# Reshaping a minibinder against TsaE, one side chain at a time

A tyrosine on one of the target's strands gives this site its character, with a lysine beside it and a patch of isoleucines close by. The target is TsaE, a tRNA threonylcarbamoyladenosine biosynthesis protein from Candidatus Campbellbacteria, and the binder was a helical minibinder of 78 residues. Every structure here, and every gain, loss or tie, was estimated by computation, not measured.

Target sequence: MKKMIKNLGEMEKFAISVASKINRDKATAKAVILSLYGDLGSGKTTFTKSFISAFGVKQTVTSPTFVIEKIYKLPNNKINQNKNFKYIIHIDAYRLNNGEEMKDLGWEQIYNDPQNIILVEWPKKIFEILPKNAKKIKFKFIDEKKREVIY

Starting binder: MSPEVKEMIRIYLALMAKVYRAFKRKELKELKRTLKEAKKAYRKIKKVAKKYPDSDDLSFMLDMLAKIIAKLKRLIAQ

The predicted pose of the binder on its target:
Amino acid sequence: MKKMIKNLGEMEKFAISVASKINRDKATAKAVILSLYGDLGSGKTTFTKSFISAFGVKQTVTSPTFVIEKIYKLPNNKINQNKNFKYIIHIDAYRLNNGEEMKDLGWEQIYNDPQNIILVEWPKKIFEILPKNAKKIKFKFIDEKKREVIY
Amino acid sequence: MSPEVKEMIRIYLALMAKVYRAFKRKELKELKRTLKEAKKAYRKIKKVAKKYPDSDDLSFMLDMLAKIIAKLKRLIAQ
Repeated sequence: MKKMIKNLGEMEKFAISVASKINRDKATAKAVILSLYGDLGSGKTTFTKSFISAFGVKQTVTSPTFVIEKIYKLPNNKINQNKNFKYIIHIDAYRLNNGEEMKDLGWEQIYNDPQNIILVEWPKKIFEILPKNAKKIKFKFIDEKKREVIY
Repeated sequence: MSPEVKEMIRIYLALMAKVYRAFKRKELKELKRTLKEAKKAYRKIKKVAKKYPDSDDLSFMLDMLAKIIAKLKRLIAQ
């Protein structure tokens, strides 16, 4: 599915719609995984901030810097009562060489917990450990205001 | 991020590789050793968490370690 995103507000609405769908989807035995594809400036950061905020997180959303992952604890689930999600885990795989490195950093533990939502940037770096049913979003820069999302 | 929180993250991540191998191999001596290390990491992280009650990283690591410790105990008891 393709969608033209005309401005910041439309990216925010798209992020909220994705968060809402995850809350409506049937519960799974594993964490929900969202793989984010796209170059710098493609809208991934705006999407990520809005997606995390849709779960009630108030803190400043930033990319991981010294560690590969950043943890966001969700508030007491009044916003996502149906799923009982507890954490959003933002992984930047840029510095990883393969999925085995991510396993050494605790992938199995976070993936095997259905209370987690995992956002993965640079998913190609760890493609071999990502499940086939991982949700994929591709972000494309169009111009200064417009982005395209493929999902 | 404080140096204390960064050090707890480093300790936690180093343990995760051992946990991964212990859960995979399921060898009794390795499971028992990993349980001892997980309990030690839990205690250390809990002390630091008292200083930083709003740290999402520390909260997550404590929650994860509690689940890991419970699973290690179950595997040892089999």

In the starting model, the binder's first helix lay against the target's Phe66, Val67 and the stretch from Glu100 to Gly106. Its third helix covered that central tyrosine, Tyr87, along with Lys86, Ile71, Ile89 and Ile110. Each round made one substitution in the incumbent, the best design up to that point, and compared the variant with it.

## Round 1: glutamine in place of Glu30

The binder's Glu30, on the second helix, had no lasting contact with the target. Replacing it with glutamine left the modelled interaction essentially unchanged, and the starting design remained the incumbent.

Glutamine made no contact either. The binder's Lys6 and Ile9 slipped off the target's Phe66 and Val67 at no evident cost, suggesting that this edge of the interface was loosely held.

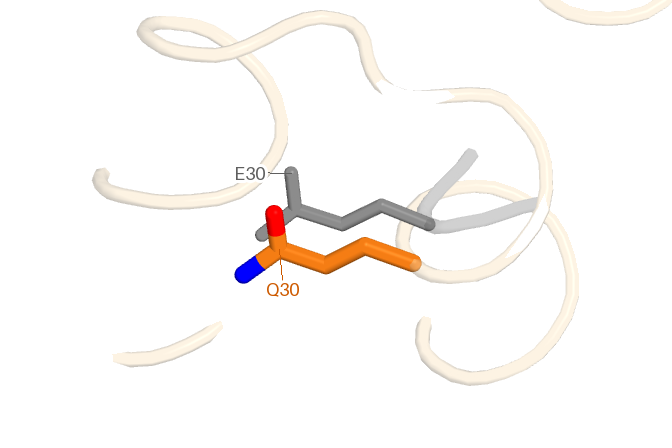
Glutamine in place of Glu30, with no target residue near enough to draw; in the close-ups, old side chains are gray, new ones orange and target residues blue. Dashes in these pictures mark polar contacts in a single prediction; the discussion ignores those that don't recur across predictions.

## Round 2: arginine in place of Lys67

On the binder's third helix, Lys67 formed a salt bridge with the target's Asp113 and a hydrogen bond to its Gln115. With arginine there, the modelled interaction became much weaker, and lysine stayed.

The variant could not be placed on the target with confidence. Arginine keeps the positive charge but spreads it across a broad, flat group, which may not have fitted where lysine's compact tip did.

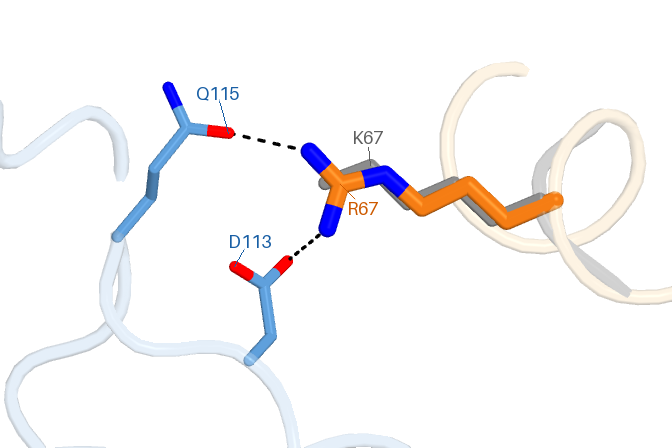
Arginine in place of Lys67, beside the target's Asp113 and Gln115.

## Round 3: methionine in place of Leu13

Leu13, on the binder's first helix, rested against the target's Leu105. Methionine weakened the modelled interaction and was not kept.

It still touched Leu105, but the binder's Ile9 lost contact with the target's Val67. A flexible side chain has more freedom to lose when it settles against a surface, and methionine perhaps paid that price without gaining a partner.

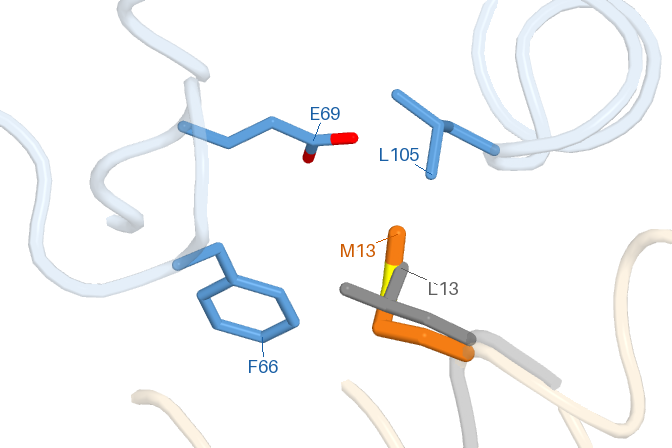
Methionine in place of Leu13, with the target's Phe66, Glu69 and Leu105.

## Round 4: lysine in place of Ala17

One turn along the first helix, the binder's Ala17 touched the target's Asp104, and their backbones shared a hydrogen bond. Lysine made the modelled interaction much stronger, and this variant became the incumbent.

Lys17 had the same contacts as alanine, so they do not explain the gain. Its positive charge may have complemented the acidic surface around Asp104, although no salt bridge appeared.

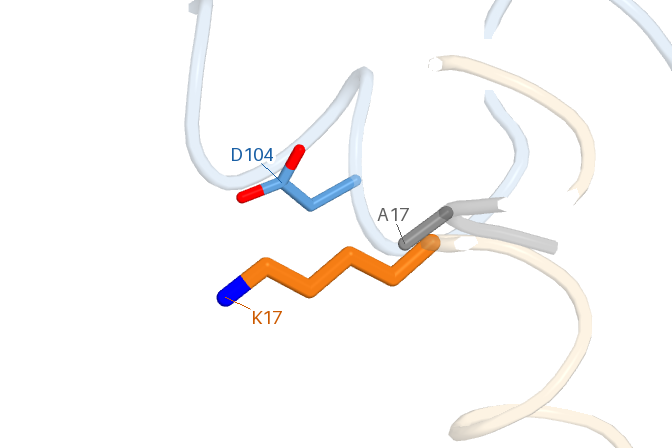
Lysine in place of Ala17, next to the target's Asp104.

## Round 5: glutamine in place of Met16

The binder's Met16, also on the first helix, lay over the target's Leu105 and Gly106. The modelled interaction weakened sharply with glutamine, so methionine was retained.

Gln16 kept those neighbours and added a hydrogen bond to the target's Gln109. Elsewhere, the binder's Tyr20 left the target's Glu108, and its Lys67 lost the bond to Gln115. The new hydrogen bond probably could not repay the cost of pressing a polar amide against a nonpolar surface.

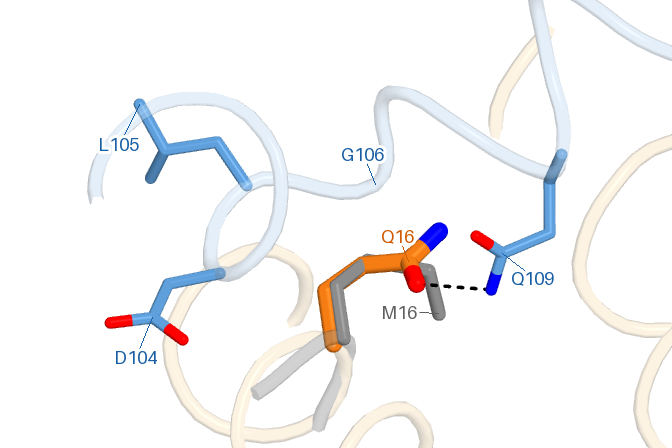
Glutamine in place of Met16, among the target's Asp104, Leu105, Gly106 and Gln109.

## Round 6: glutamate in place of Asp56

Asp56, early in the binder's third helix, nestled against the target's Ile71, Tyr72 and Lys73, hydrogen bonding to Gln59 and to the backbone of Lys73. Lengthening it to glutamate gave a far weaker modelled interaction, and the incumbent stood.

Glu56 still touched Tyr72 and Lys73, but the hydrogen bonds and the Ile71 contact were gone. Hydrogen bonds are demanding about distance and angle, and the extra carbon likely carried the carboxylate past its partners.

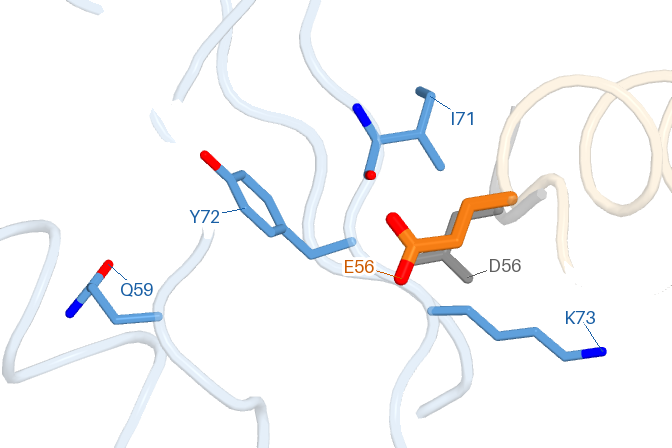
Glutamate in place of Asp56, with the target's Gln59, Ile71, Tyr72 and Lys73.

## Round 7: glutamine in place of Lys17

The incumbent's Lys17 lay against the target's Asp104, with a hydrogen bond between their backbones. Under glutamine the modelled interaction grew weaker, and lysine was carried forward.

Once again the contacts did not change. Alanine and glutamine, both neutral, had each fared worse than lysine, which supported a role for positive charge without proving it.

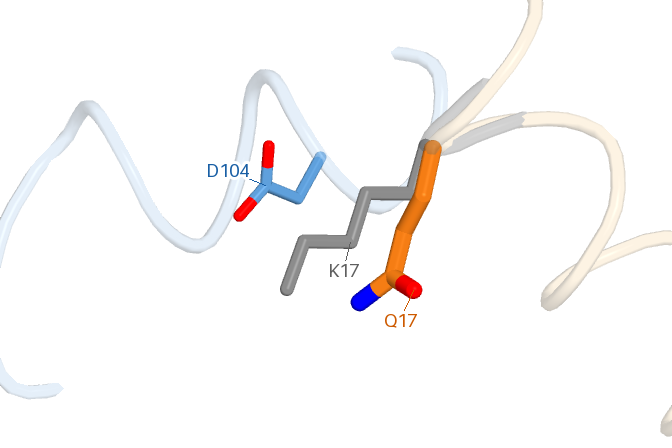
Glutamine in place of Lys17, next to the target's Asp104.

## Round 8: tryptophan in place of Asp63

From the third helix, the binder's Asp63 formed a salt bridge with the target's Lys86 and both touched and hydrogen bonded to Tyr87. Tryptophan left the modelled interaction much weaker and was discarded.

No reliable binding arrangement emerged. The substitution removed the charge and put a bulky ring system in a polar spot, and either change could have disrupted the fit.

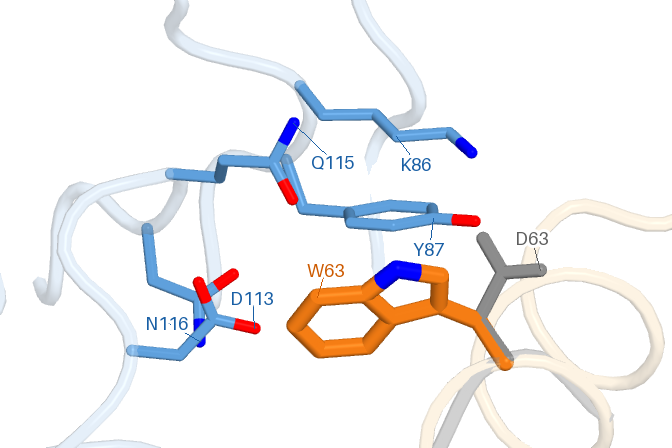
Tryptophan in place of Asp63, overlaid on the earlier design's pose near the target's Lys86, Tyr87 and Asp113.

## Round 9: tyrosine in place of Leu13

The binder's Leu13 still had the target's Leu105 as its partner. With tyrosine, the modelled interaction got stronger, and the variant, now carrying Tyr13 and Lys17, took over as incumbent.

Tyr13 kept Leu105, reached the target's Val67 and Glu69, and hydrogen bonded to Glu69. A rigid ring with a hydroxyl tip appeared to suit this mixed surface, covering the nonpolar part while offering the acid a partner, which neither leucine nor methionine could do.

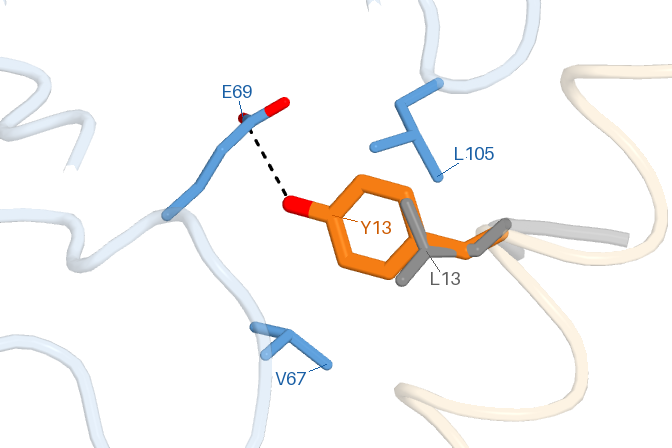
Tyrosine in place of Leu13, with the target's Val67, Glu69 and Leu105.

## Round 10: alanine in place of Val48

Val48 belonged to the binder's second helix and did not engage the target. Trimming it to alanine made no real difference to the modelled interaction, so the incumbent kept valine.

Alanine was likewise out of contact, and the binder's fold apparently tolerated the smaller side chain.

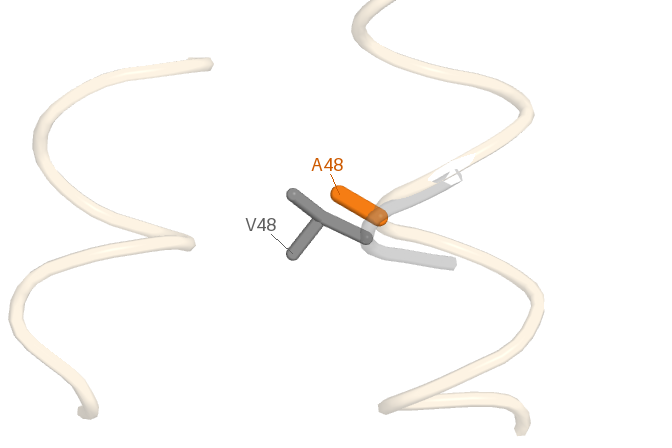
Alanine in place of Val48, with no target residue near enough to draw.

## Round 11: glutamate in place of Asp63

The binder's Asp63 held its salt bridge to the target's Lys86 and its hydrogen bond to Tyr87. Glutamate produced a weaker modelled interaction and was set aside.

Glu63 preserved these links and leaned on Tyr87, while the binder's Asp57 gained a salt bridge to the target's Lys70. However, the binder's Ile9, Tyr13 and Phe23 lost touch with the target's Phe66, Val67 and Gln109, respectively. Accommodating the longer acid may have shifted the whole binder, a reminder to look beyond the substituted residue.

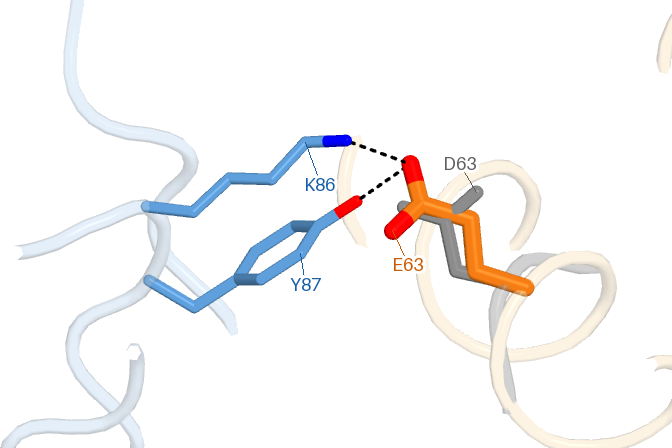
Glutamate in place of Asp63, beside the target's Lys86 and Tyr87.

## Round 12: glutamine in place of Met61

Although it sat on the binder's third helix, Met61 had no persistent target contact. The modelled interaction held about level with glutamine, and the incumbent was unchanged.

Gln61 found no partner either. The same swap had been costly at the binder's Met16, probably because that methionine lay against the target.

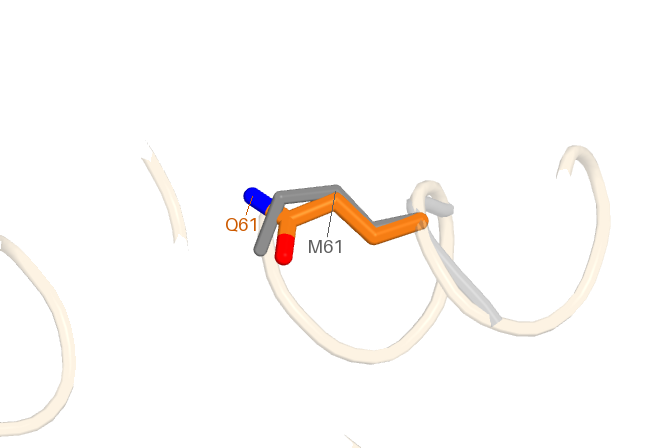
Glutamine in place of Met61, with no target residue near enough to draw.

## Round 13: phenylalanine in place of Ala49

The binder's Ala49, on the second helix, lay clear of the target. Phenylalanine left the modelled interaction about as strong as before and was not adopted.

The ring did not engage the target. The binder's Ser59 gained hydrogen bonds to the target's Lys73 and Tyr87, and its Ile9 lost Phe66, but these shifts brought no clear net benefit.

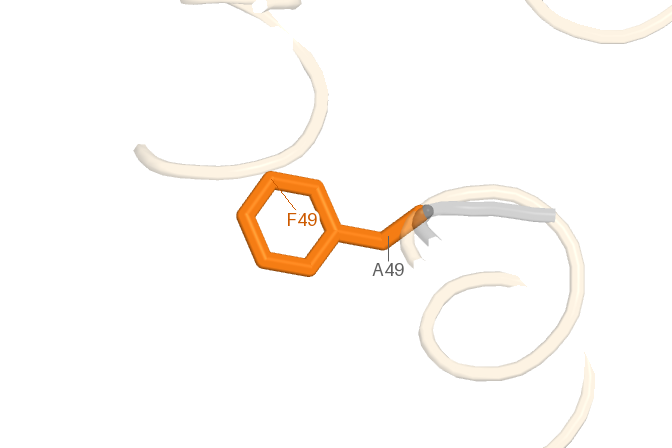
Phenylalanine in place of Ala49, with no target residue near enough to draw.

## Round 14: asparagine in place of Phe60

Phe60 projected from the binder's third helix into the patch formed by the target's Ile71, Tyr87, Ile89 and Ile110. The modelled interaction became far weaker with asparagine, and phenylalanine stayed.

The prediction no longer settled on a trustworthy placement. A small polar amide was presumably a poor substitute for a broad ring on this hydrophobic surface.

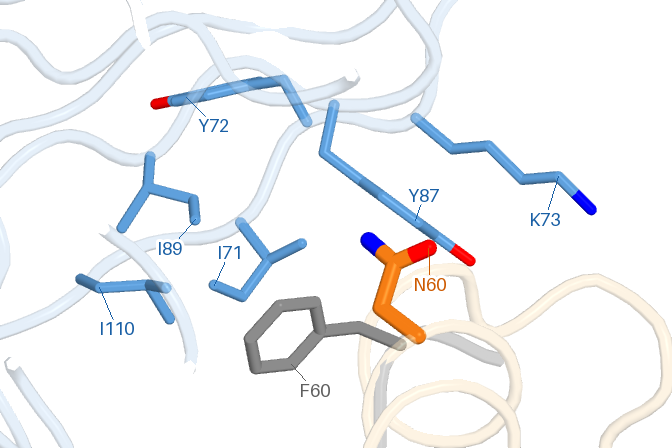
Asparagine in place of Phe60, overlaid on the earlier design's pose near the target's Ile71, Tyr87, Ile89 and Ile110.

## Round 15: asparagine in place of Met64

One turn further on, the binder's Met64 lay against the target's Gln109. Asparagine weakened the modelled interaction, leaving the incumbent in place.

Asn64 only grazed Gln109. Pairing amides can look attractive, but the shorter side chain seemed to lack methionine's reach, and asparagine is also less favorable within a helix.

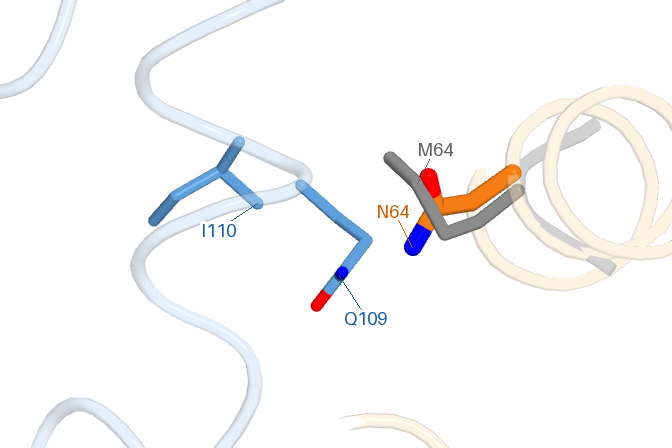
Asparagine in place of Met64, near the target's Gln109 and Ile110.

## Round 16: leucine in place of Phe60

The ring of the binder's Phe60 spanned the target's Ile71, Tyr87, Ile89 and Ile110. Exchanging it for leucine made the modelled interaction much weaker, and the ring was kept.

As with asparagine, the binder's position became uncertain. Hydrophobic character alone was apparently insufficient, and the patch seemed to need the size and flat shape of an aromatic side chain.

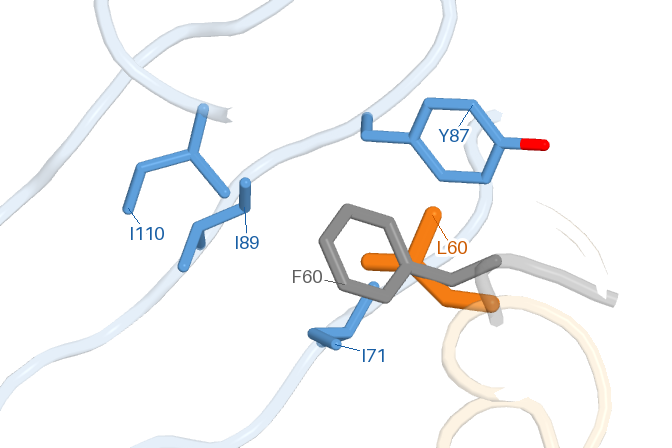
Leucine in place of Phe60, with the target's Ile71, Tyr87, Ile89 and Ile110.

## Round 17: asparagine in place of Asp63

The binder's Asp63 linked the target's Lys86 and Tyr87 through its carboxylate. With asparagine, similar in shape but neutral, the modelled interaction weakened greatly, and aspartate remained.

Asn63 lost the salt bridge and hydrogen bond, merely brushing the target's Tyr87 and Asp113. The binder's Ser59 picked up a hydrogen bond to Tyr87, while its Asp56 left the target's Ile71. Taken with tryptophan and glutamate, this suggested that negative charge mattered most here, followed by length.

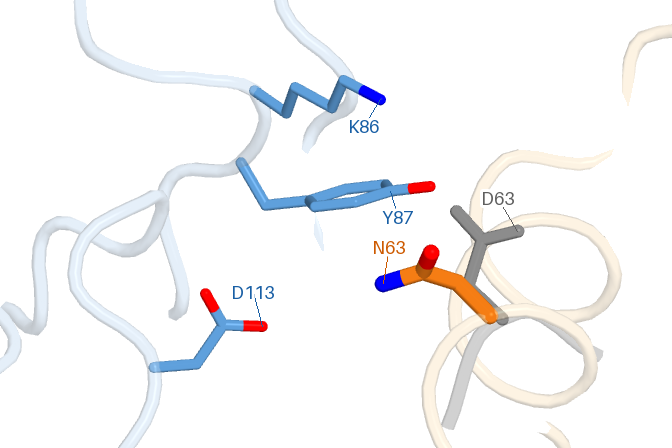
Asparagine in place of Asp63, with the target's Lys86, Tyr87 and Asp113.

## Round 18: leucine in place of Tyr20

On the binder's first helix, Tyr20 lay along the target's Glu100 and Lys103 and hydrogen bonded to Glu100. A much weaker modelled interaction followed with leucine, so tyrosine was retained.

Leu20 touched the target's Asp104 instead. The binder's Asp57 gained a salt bridge to the target's Lys70, but its Lys6 and Ile9 lost the target's Phe66, and its Tyr13 lost Val67. Without the ring's reach and hydroxyl, the first helix was probably less securely anchored.

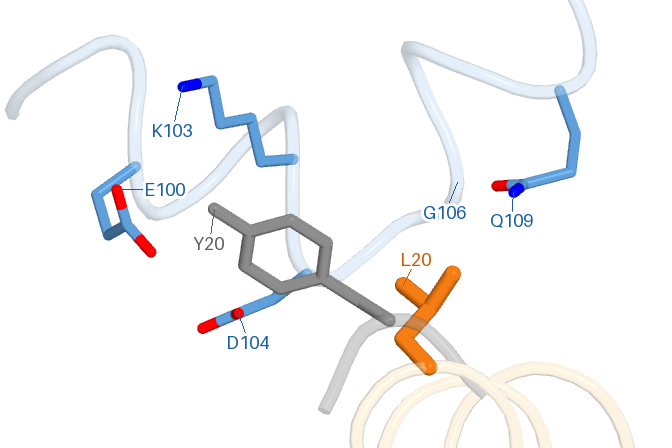
Leucine in place of Tyr20, among the target's Glu100, Lys103, Asp104, Gly106 and Gln109.

## The resulting design

The best design overall was the incumbent from round 9, with lysine in place of Ala17 and tyrosine in place of Leu13. Its modelled interaction was much stronger than that of the starting binder, and its interface was predicted with confidence.

Final binder: MSPEVKEMIRIYYALMKKVYRAFKRKELKELKRTLKEAKKAYRKIKKVAKKYPDSDDLSFMLDMLAKIIAKLKRLIAQ

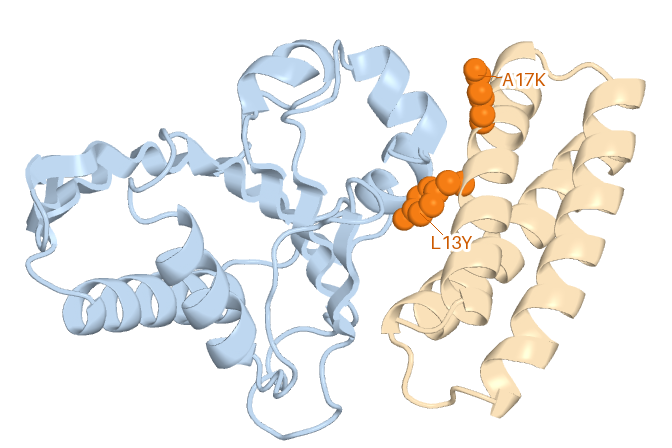
The whole final complex, with the target in pale blue, the binder in pale orange and the side chains that differ from the start as orange spheres.

## What this target wants from a binder

On the binder's third helix, the predictions favored an aromatic ring at position 60, over the target's isoleucines and Tyr87. Around it they favored short acids at 56 and 63, facing the target's Gln59 and Lys73 backbone and its Lys86 and Tyr87, respectively. Methionine at 64 suited the target's Gln109, and lysine at 67 suited its Asp113.

On the first helix, they favored tyrosines at 13 and 20, whose hydroxyls could reach the target's Glu69 and Glu100. Between these they preferred nonpolar methionine at 16, over the target's Leu105, and positively charged lysine at 17, near its Asp104.

The predictions argued against shrinking the aromatic residues, putting polar amides on the contacting methionines, removing the charge at 17 or 63, and lengthening the acids or swapping Lys67 for arginine. The substitutions tried at binder positions 30, 48, 49 and 61, away from the target, made little difference. Both predicted gains came on the first helix, at positions that already touched the target and whose new side chains appeared to complement a nearby acid.